A single tryptophan sits among the leucines, alanines and charged side chains of a mostly helical patch on a TfoX/Sxy family protein from Pokkaliibacter. That patch is the site for our binder, a 115-residue nanobody.

Target sequence, which may be one domain of the protein: MALLPNLGPKSAALLAAIGITQAEQIAELGAVGVYHRLEQAGMKVSLNLLWAMAAGLQQRHWTALTASEKARLLMELEEWREWQRMSHAAADSGDT

Starting nanobody: QVQLVESGGGLVQAGGSLRLSCAASGFTIPPIFAAWYRQAPGKEREWVAAIDLITGDIKYADSVKGRFTISRDNAKNTVYLQMNSLKPEDTAVYYCYVANDETYWGQGTQVTVSA

Here is the predicted structure of the unmutated complex.
């Protein structure tokens, strides 16, 4: 069974390598969260995978994503990267 | 090594125009996406304009539609932001953002629009 629309066997194998085998897992983390986990695992993945997951969660073809949607996804990715860095520096700051 | 060199910022009177340039070099994997962001003092960084370098799709923030135009010159690996009818509210540091499998920010260029 296809994991999501827009995802092929290579993408599914990368996701399985980090323990993601169900569409619900992608929906819970969000496309950006999953992409960031692939990065942290040392996978070299293209931004086309990010587009594919984000569109697939909405049942859209990946070519339907607009430039403004891609800008938002990339800014969310920057937030995940910064959040990870800050969590090591902020011992008791709590979630903000 | 990848470098983004921004230019074209400065001081301009309201109603005036500026053109920002973001010249990219050192890419071994061609960029697929470019955008301009801006950040005014005390405000969050905000998206201004974006271009999908593969499909050619272009989008603008509502606050700049009709006044700003993003464009590219593939031969020079340069992305531009033409800013017309500038307002004091456009005063900010403007950042070029370019992505392939990795993401890159320019250093920022100040744009100041005086009344």
């Amino acid at each position: 069974m296809a994991l999501l629309p827009n995802l092929g066997p290579k993408s599914a194998a990368l996701l399985a390598a980090i323990g993601i085998t169900q569409a619900e897992q992608i929906a819970e983390l969000g496309a950006v969260g999953v992409y960031h986990r692939l990065e942290q695992a040392g996978m070299k993945v293209s931004l086309n995978l990010l587009w594919a997951m984000a569109a697939g969660l909405q049942q859209r073809h990946w070519t339907a994503l607009t430039a403004s949607e891609k800008a938002r996804l990339l800014m969310e990715l920057e937030e995940w990267r910064e959040w990870q860095r800050m969590s090591h520096a902020a011992a008791d700051s709590g979630d903000t | 090594q990848v470098q983004l060199v921004e230019s074209g910022g400065g001081l301009v009177q309201a109603g005036g125009s500026l053109r920002l340039s973001c010249a990219a070099s050192g890419f071994t994997i061609p960029p697929i996406f470019a955008a301009w962001y801006r950040q005014a003092p005390g405000k969050e960084r905000e998206w201004v304009a974006a271009i999908d370098l593969i499909t050619g799709d272009i989008k603008y923030a509502d606050s700049v539609k009709g006044r700003f135009t993003i464009s590219r010159d593939n031969a020079k690996n340069t992305v531009y932001l033409q800013m017309n009818s500038l307002k004091p509210e456009d005063t900010a540091v403007y950042y070029c953002y370019v992505a392939n499998d990795e993401t890159y920010w320019g250093q920022g260029t100040q744009v100041t629009v005086s009344a």

Numbering runs sequentially along each chain, with no antibody scheme applied. Every structure and binding outcome here is computed, and none has been checked at the bench.

In the starting model, the nanobody's CDR1 and CDR2 loops meet the target around A67 and K70, CDR3 reaches toward E78 and R81, and framework aromatics lie against A71 and M75. Each mutant is built on the running best and compared with it.

What happens with I to Q at position 32, in CDR1?

Prediction: affinity is essentially unchanged. The isoleucine rests against the target's L47, while glutamine hydrogen-bonds to the target's tryptophan, W51. A polar contact replaces a greasy one in what looks like an even trade, and the starting design stays the running best.

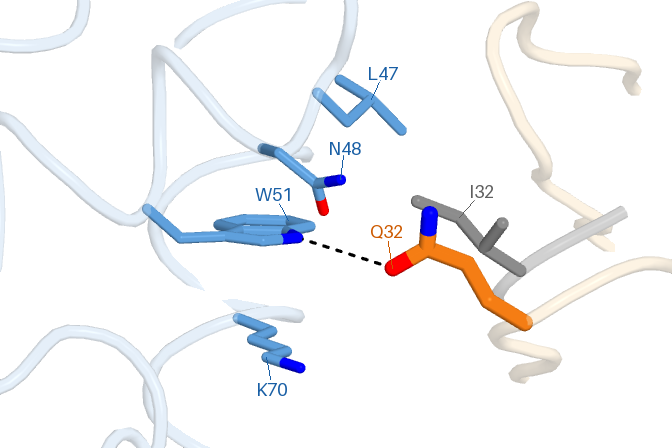
I to Q at position 32 near target L47, N48, W51 and K70, with the old side chain gray, the new one orange and target residues blue. These views use one predicted model apiece and draw its polar contacts as dashes; the discussion ignores those that don't recur across predictions.

How about T to Y at position 103, in CDR3?

Prediction: a large loss in binding. Threonine hydrogen-bonds to the target's E78 and R81, whereas tyrosine only leans on R81. The nanobody shifts, and its Y97 loses contact with E78. Perhaps the new ring cannot settle with that other tyrosine in place. The mutation is dropped.

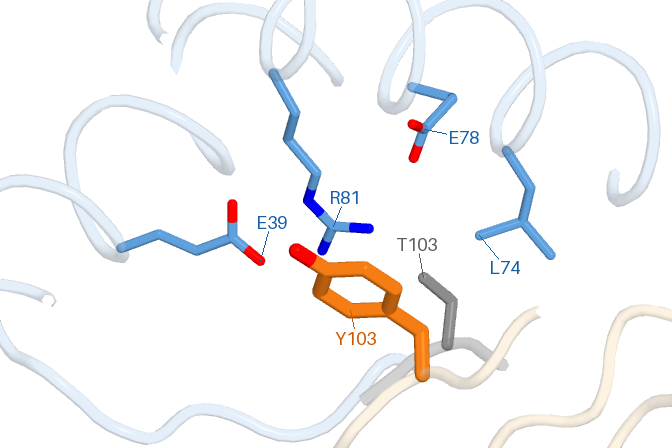
T to Y at position 103, with target E39, L74, E78 and R81.

What if CDR1 takes both P to L at position 31 and F to L at position 33?

Prediction: this mutant is expected to be a much weaker binder, and it has no reliable modelled placement on the target. The proline makes no consistent contact, but the phenylalanine covers the target's A67, K70, A71 and L74. Losing that ring is the natural suspect, though a double mutant cannot prove it. Neither mutation is kept.

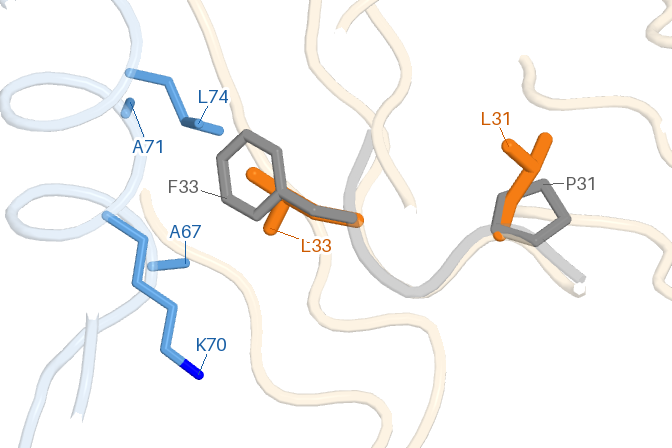
Leucines at positions 31 and 33, overlaid on the earlier pose with target A67, K70, A71 and L74.

What does Y to L at position 97, in CDR3, do?

Prediction: affinity increases. Tyrosine touches the target's L74 and E78, and leucine keeps only L74, a good hydrophobic match. In the framework, the nanobody's Y37 gains contact with target A71 and its W47 with target R72, suggesting that a smaller residue lets this face seat more closely.

There are costs: the nanobody's I32 leaves target L47, its T103 loses the hydrogen bond to E78, and its E44 comes near the like-charged E79. Even so, this mutant becomes the running best.

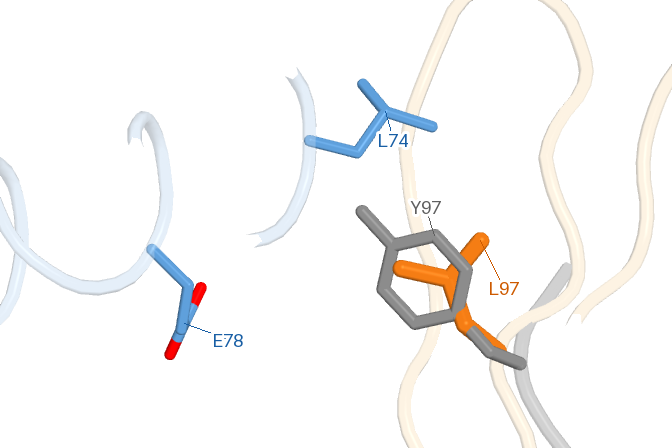
Y to L at position 97, with target L74 and E78.

And P to L at position 31 by itself?

Prediction: no real change in binding. Neither residue keeps a steady hold on the target, so the running best stands. This points toward position 33 as the trouble in the earlier pair, although that pair was tested with Y97 still in the nanobody.

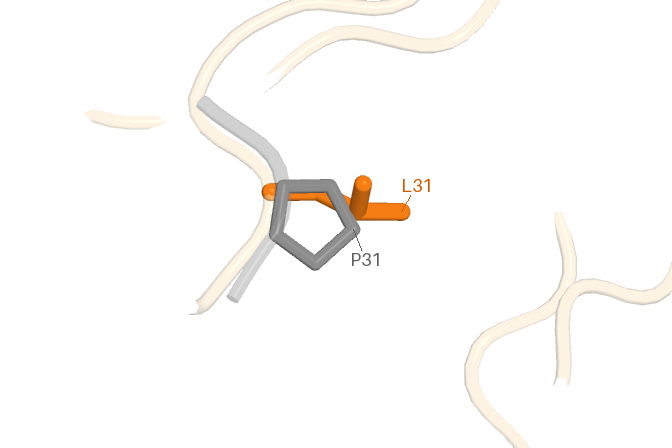
P to L at position 31, with no target residue close enough to draw.

How does D to Y at position 52, in CDR2, fare?

Prediction: it severely impairs binding. The aspartate forms a salt bridge with the target's K70. Tyrosine removes the negative charge and adds a bulky ring, and the model no longer finds a convincing complex. The aspartate stays.

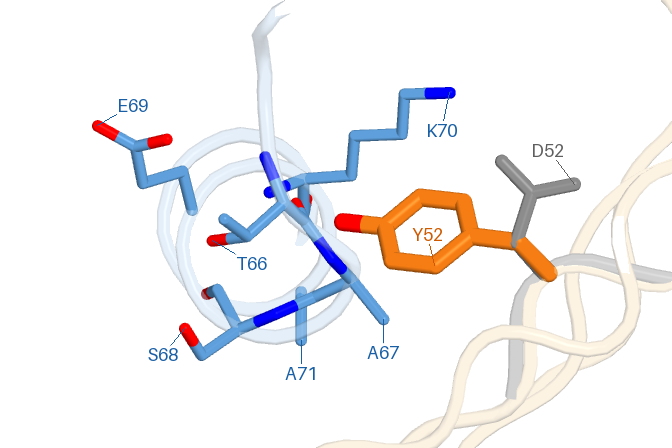
D to Y at position 52, overlaid on the earlier pose with target T66 through A71.

What about D to M at position 52?

Prediction: affinity again falls sharply, and the binding geometry is uncertain. Methionine is slimmer and more flexible than tyrosine, but it cannot pair with the charge on the target's K70 either. The missing salt bridge is the likely common cause, and this mutant is discarded.

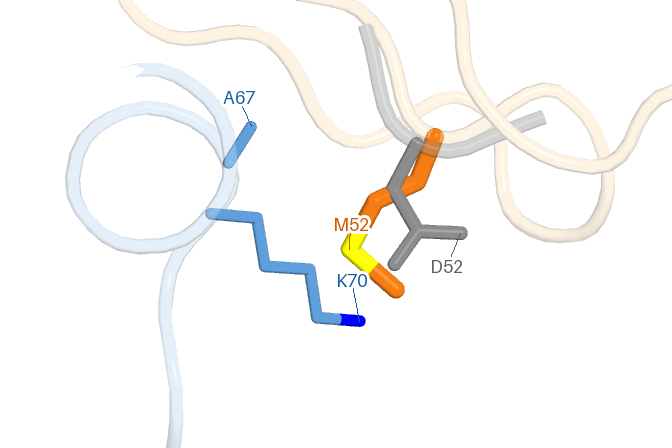
D to M at position 52, overlaid on the earlier pose with target A67 and K70.

What comes of F to R at position 33?

Prediction: a steep loss, with no dependable docked arrangement. Phenylalanine lies on a largely nonpolar surface formed by the target's A67, K70, A71 and L74. Arginine would bring a positive charge onto that surface and close to a lysine, probably a poor match on both counts. Phenylalanine is retained.

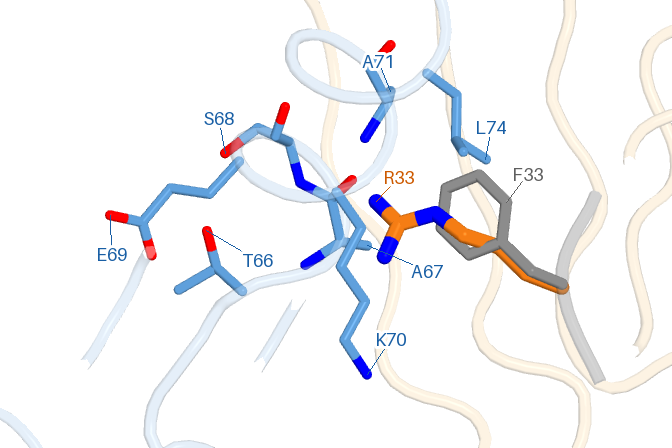
F to R at position 33, overlaid on the earlier pose with target T66 through A71 and L74.

What does T to Y at position 103 do in the current running best?

Prediction: this time the mutant is expected to be a stronger binder. Here threonine touches the target's L74 and hydrogen-bonds to R81. Tyrosine spreads across L47, L74, L77, E78 and R81, hydrogen-bonding to R81 and to both the side chain and backbone of E78. The nanobody's D101 also gains a backbone-to-backbone hydrogen bond with target L47, while its D57 loses some contact with A67.

The only difference from the earlier attempt is leucine at position 97, which plausibly leaves room for the ring. A mutation's value can hinge on its neighbors. This is the new running best.

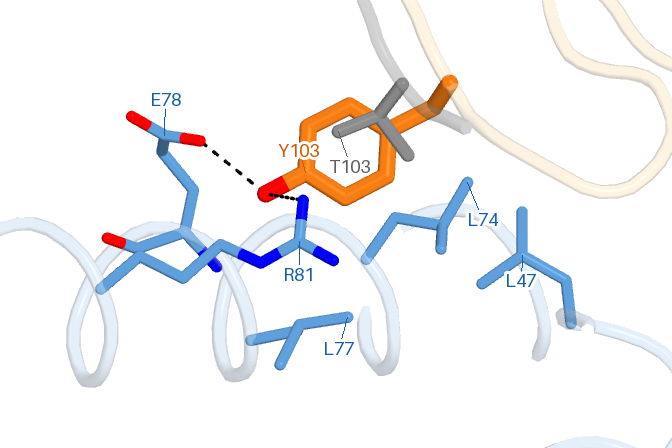
T to Y at position 103, with target L47, L74, L77, E78 and R81.

What if I to Q at position 32 is combined with E to D at position 102, in CDR3?

Prediction: the pair improves binding. Isoleucine only grazes the target's W51, while glutamine hydrogen-bonds to both N48 and W51. Glutamate just brushes target L47, while the shorter aspartate forms a salt bridge with R81, and the nanobody's Y103 gives up its hydrogen bond to that arginine. Both new residues find polar partners, so the credit cannot be divided. Both are carried forward.

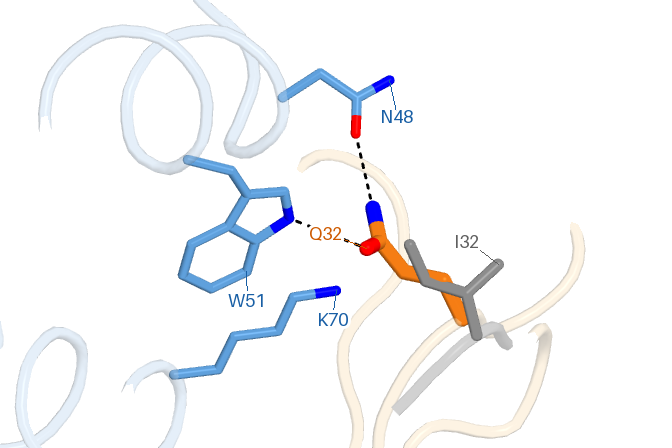
I to Q at position 32, with target N48, W51 and K70.

How does D to S at position 52 turn out?

Prediction: affinity decreases greatly. The salt bridge to the target's K70 disappears, serine makes no lasting contact, and the nanobody's Q32 loses its bonds to N48 and W51. Since a small polar residue fares badly too, charge seems a better explanation than bulk at this position. The running best is unchanged.

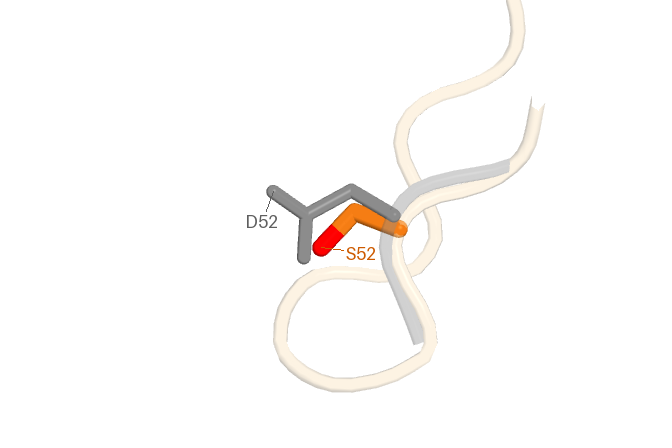
D to S at position 52, with the old binder overlaid on the new pose and no target residue close enough to draw.

What about K to R at position 59, in CDR2, together with Y to W at position 103?

Prediction: a much weaker binder. Arginine lies along the target's T66, A67 and S68 just as lysine does. Tryptophan reaches target Y35 and still hydrogen-bonds to E78, but loses tyrosine's snug fit against that glutamate and the bond to its backbone. That hints at position 103, though neither mutation is tested alone. Both are set aside.

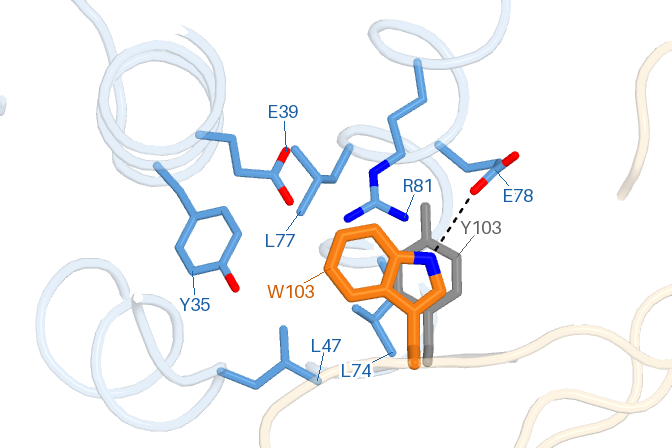
Y to W at position 103, with target Y35, E39, L47, L74, L77, E78 and R81.

What is the effect of N to S at position 100, in CDR3?

Prediction: binding stays about level. Asparagine and serine both merely skim the target's L47, so there seems to be little at stake in the swap. The running best keeps its asparagine.

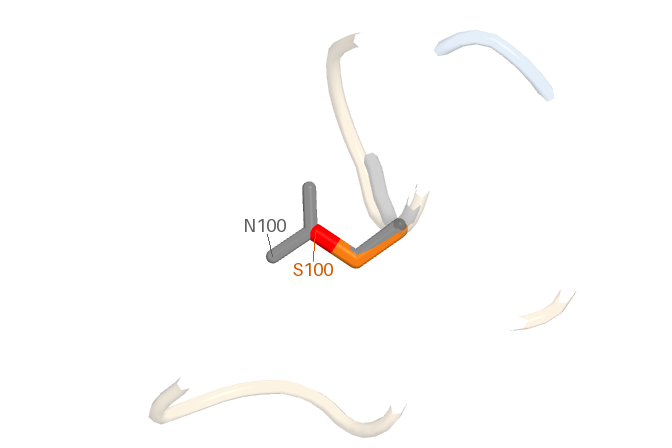
N to S at position 100, with no target residue close enough to draw.

What happens with D to W at position 57, in CDR2?

Prediction: binding is heavily impaired. Aspartate hydrogen-bonds to the backbone of the target's A67, which tryptophan hardly reaches. The nanobody's Q32 also loses its bonds to N48 and W51, so the aspartate may help position more than its own loop. It stays.

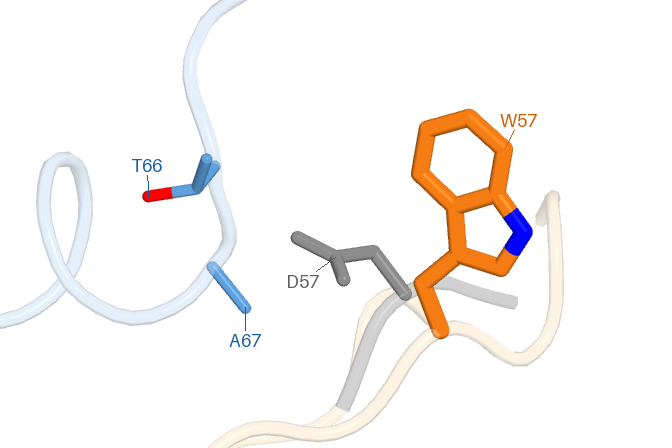
D to W at position 57, with target T66 and A67.

And F to M at position 33?

Prediction: affinity is roughly the same. Methionine keeps phenylalanine's contacts with the target's K70, A71 and L74, and exchanges A67 for W51. An aromatic ring appears to be optional if the replacement is nonpolar and has enough reach, which the shorter, branched leucine may lack. The running best keeps phenylalanine.

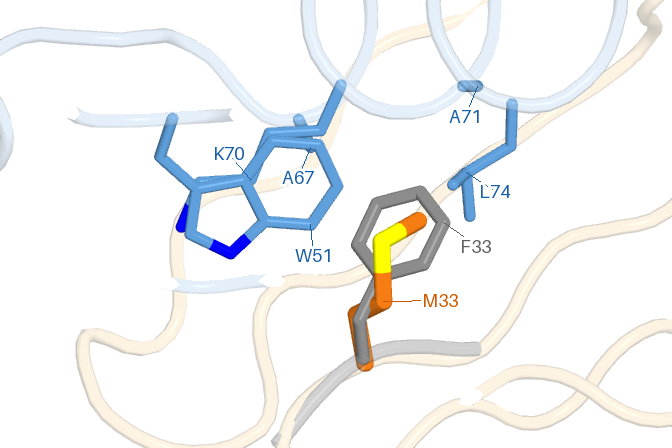
F to M at position 33, with target W51, A67, K70, A71 and L74.

How do D to N at position 57 and Y to N at position 103 fare together?

Prediction: a major loss, leaving no trustworthy model of the complex. One mutation neutralizes the aspartate that bonds to the target's A67 backbone. The other removes the ring stretching from target L47 to R81. Either could be responsible, and neither is adopted.

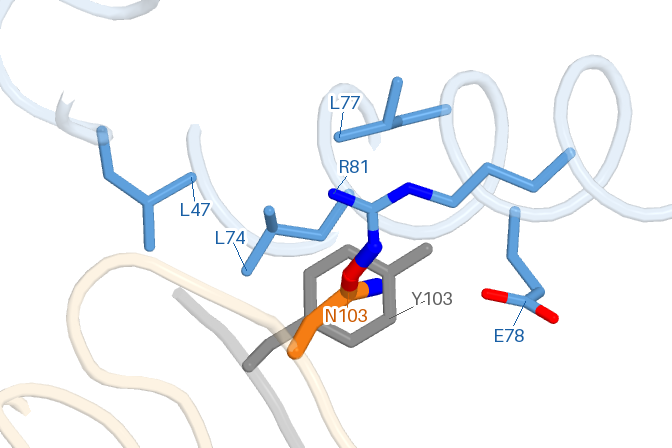
Y to N at position 103, with target L47, L74, L77, E78 and R81.

What if D to N at position 57 is paired with A to I at position 99, in CDR3?

Prediction: affinity drops steeply, and the nanobody's placement is unresolved. Alanine makes only glancing contact with the target's L47, and a branched isoleucine might crowd that spot. Asparagine at position 57 is shared with the previous mutant, which makes it a suspect without isolating it. The pair is dropped.

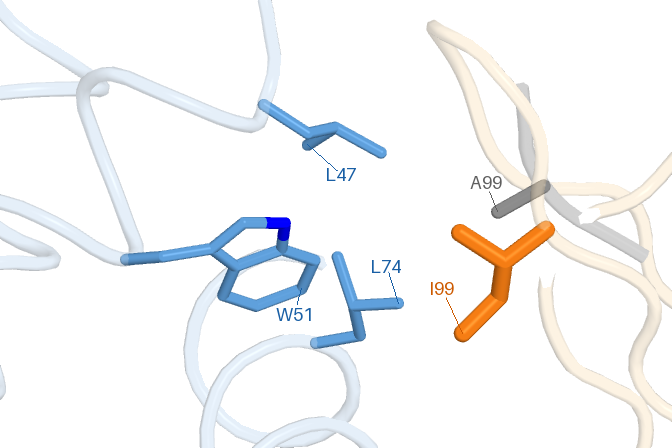
A to I at position 99, with target L47, W51 and L74.

What does K to Q at position 59 do?

Prediction: little difference in binding. Glutamine keeps lysine's contacts with the target's A67 and S68 and lets go of T66. A positive charge seems unnecessary here, but with no predicted gain, lysine remains.

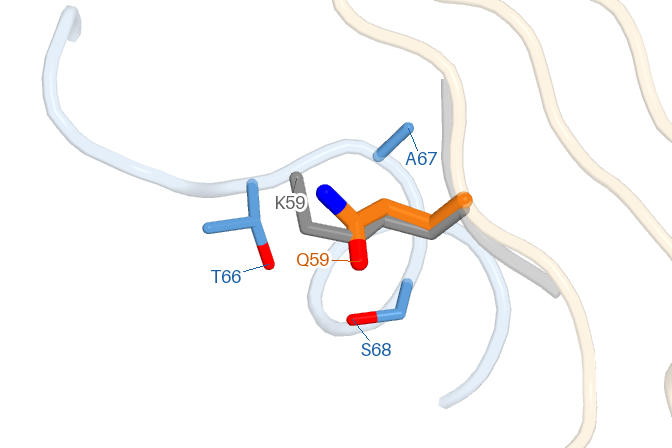
K to Q at position 59, with target T66, A67 and S68.

The best design overall carries I to Q at position 32, Y to L at position 97, E to D at position 102 and T to Y at position 103. It is expected to be a much stronger binder than the starting nanobody, and its interface is modelled with confidence.

Final nanobody: QVQLVESGGGLVQAGGSLRLSCAASGFTIPPQFAAWYRQAPGKEREWVAAIDLITGDIKYADSVKGRFTISRDNAKNTVYLQMNSLKPEDTAVYYCLVANDDYYWGQGTQVTVSA

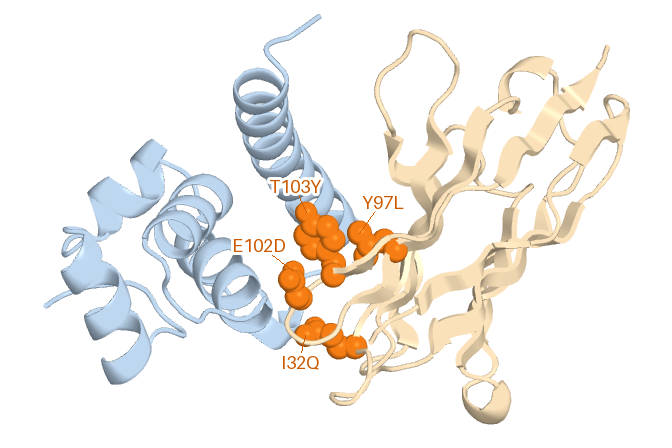
The whole final complex, with the target pale blue, the binder pale orange and side chains that differ from the start as orange spheres.

So what does this target want? The predictions favor aspartate at nanobody position 52 to pair with target K70, aspartate at 57 to meet the A67 backbone, and phenylalanine or methionine at 33 to cover the surface around A71 and L74. In CDR3, they favor a compact leucine at 97 with tyrosine at 103, its ring against the target's leucines and its hydrogen bonds directed at E78. Glutamine at 32 and aspartate at 102 are favored as a pair, supplying partners for target N48, W51 and R81. The nanobody's framework completes the modelled interface, with Y37, W47 and W105 against the target's helical face and R45 forming a salt bridge to E82.

Nanobody positions 31, 59 and 100 tolerate the single swaps tried. The predictions argue against losing the charge at 52, putting arginine at 33 or tryptophan at 57, and having tyrosines at both 97 and 103.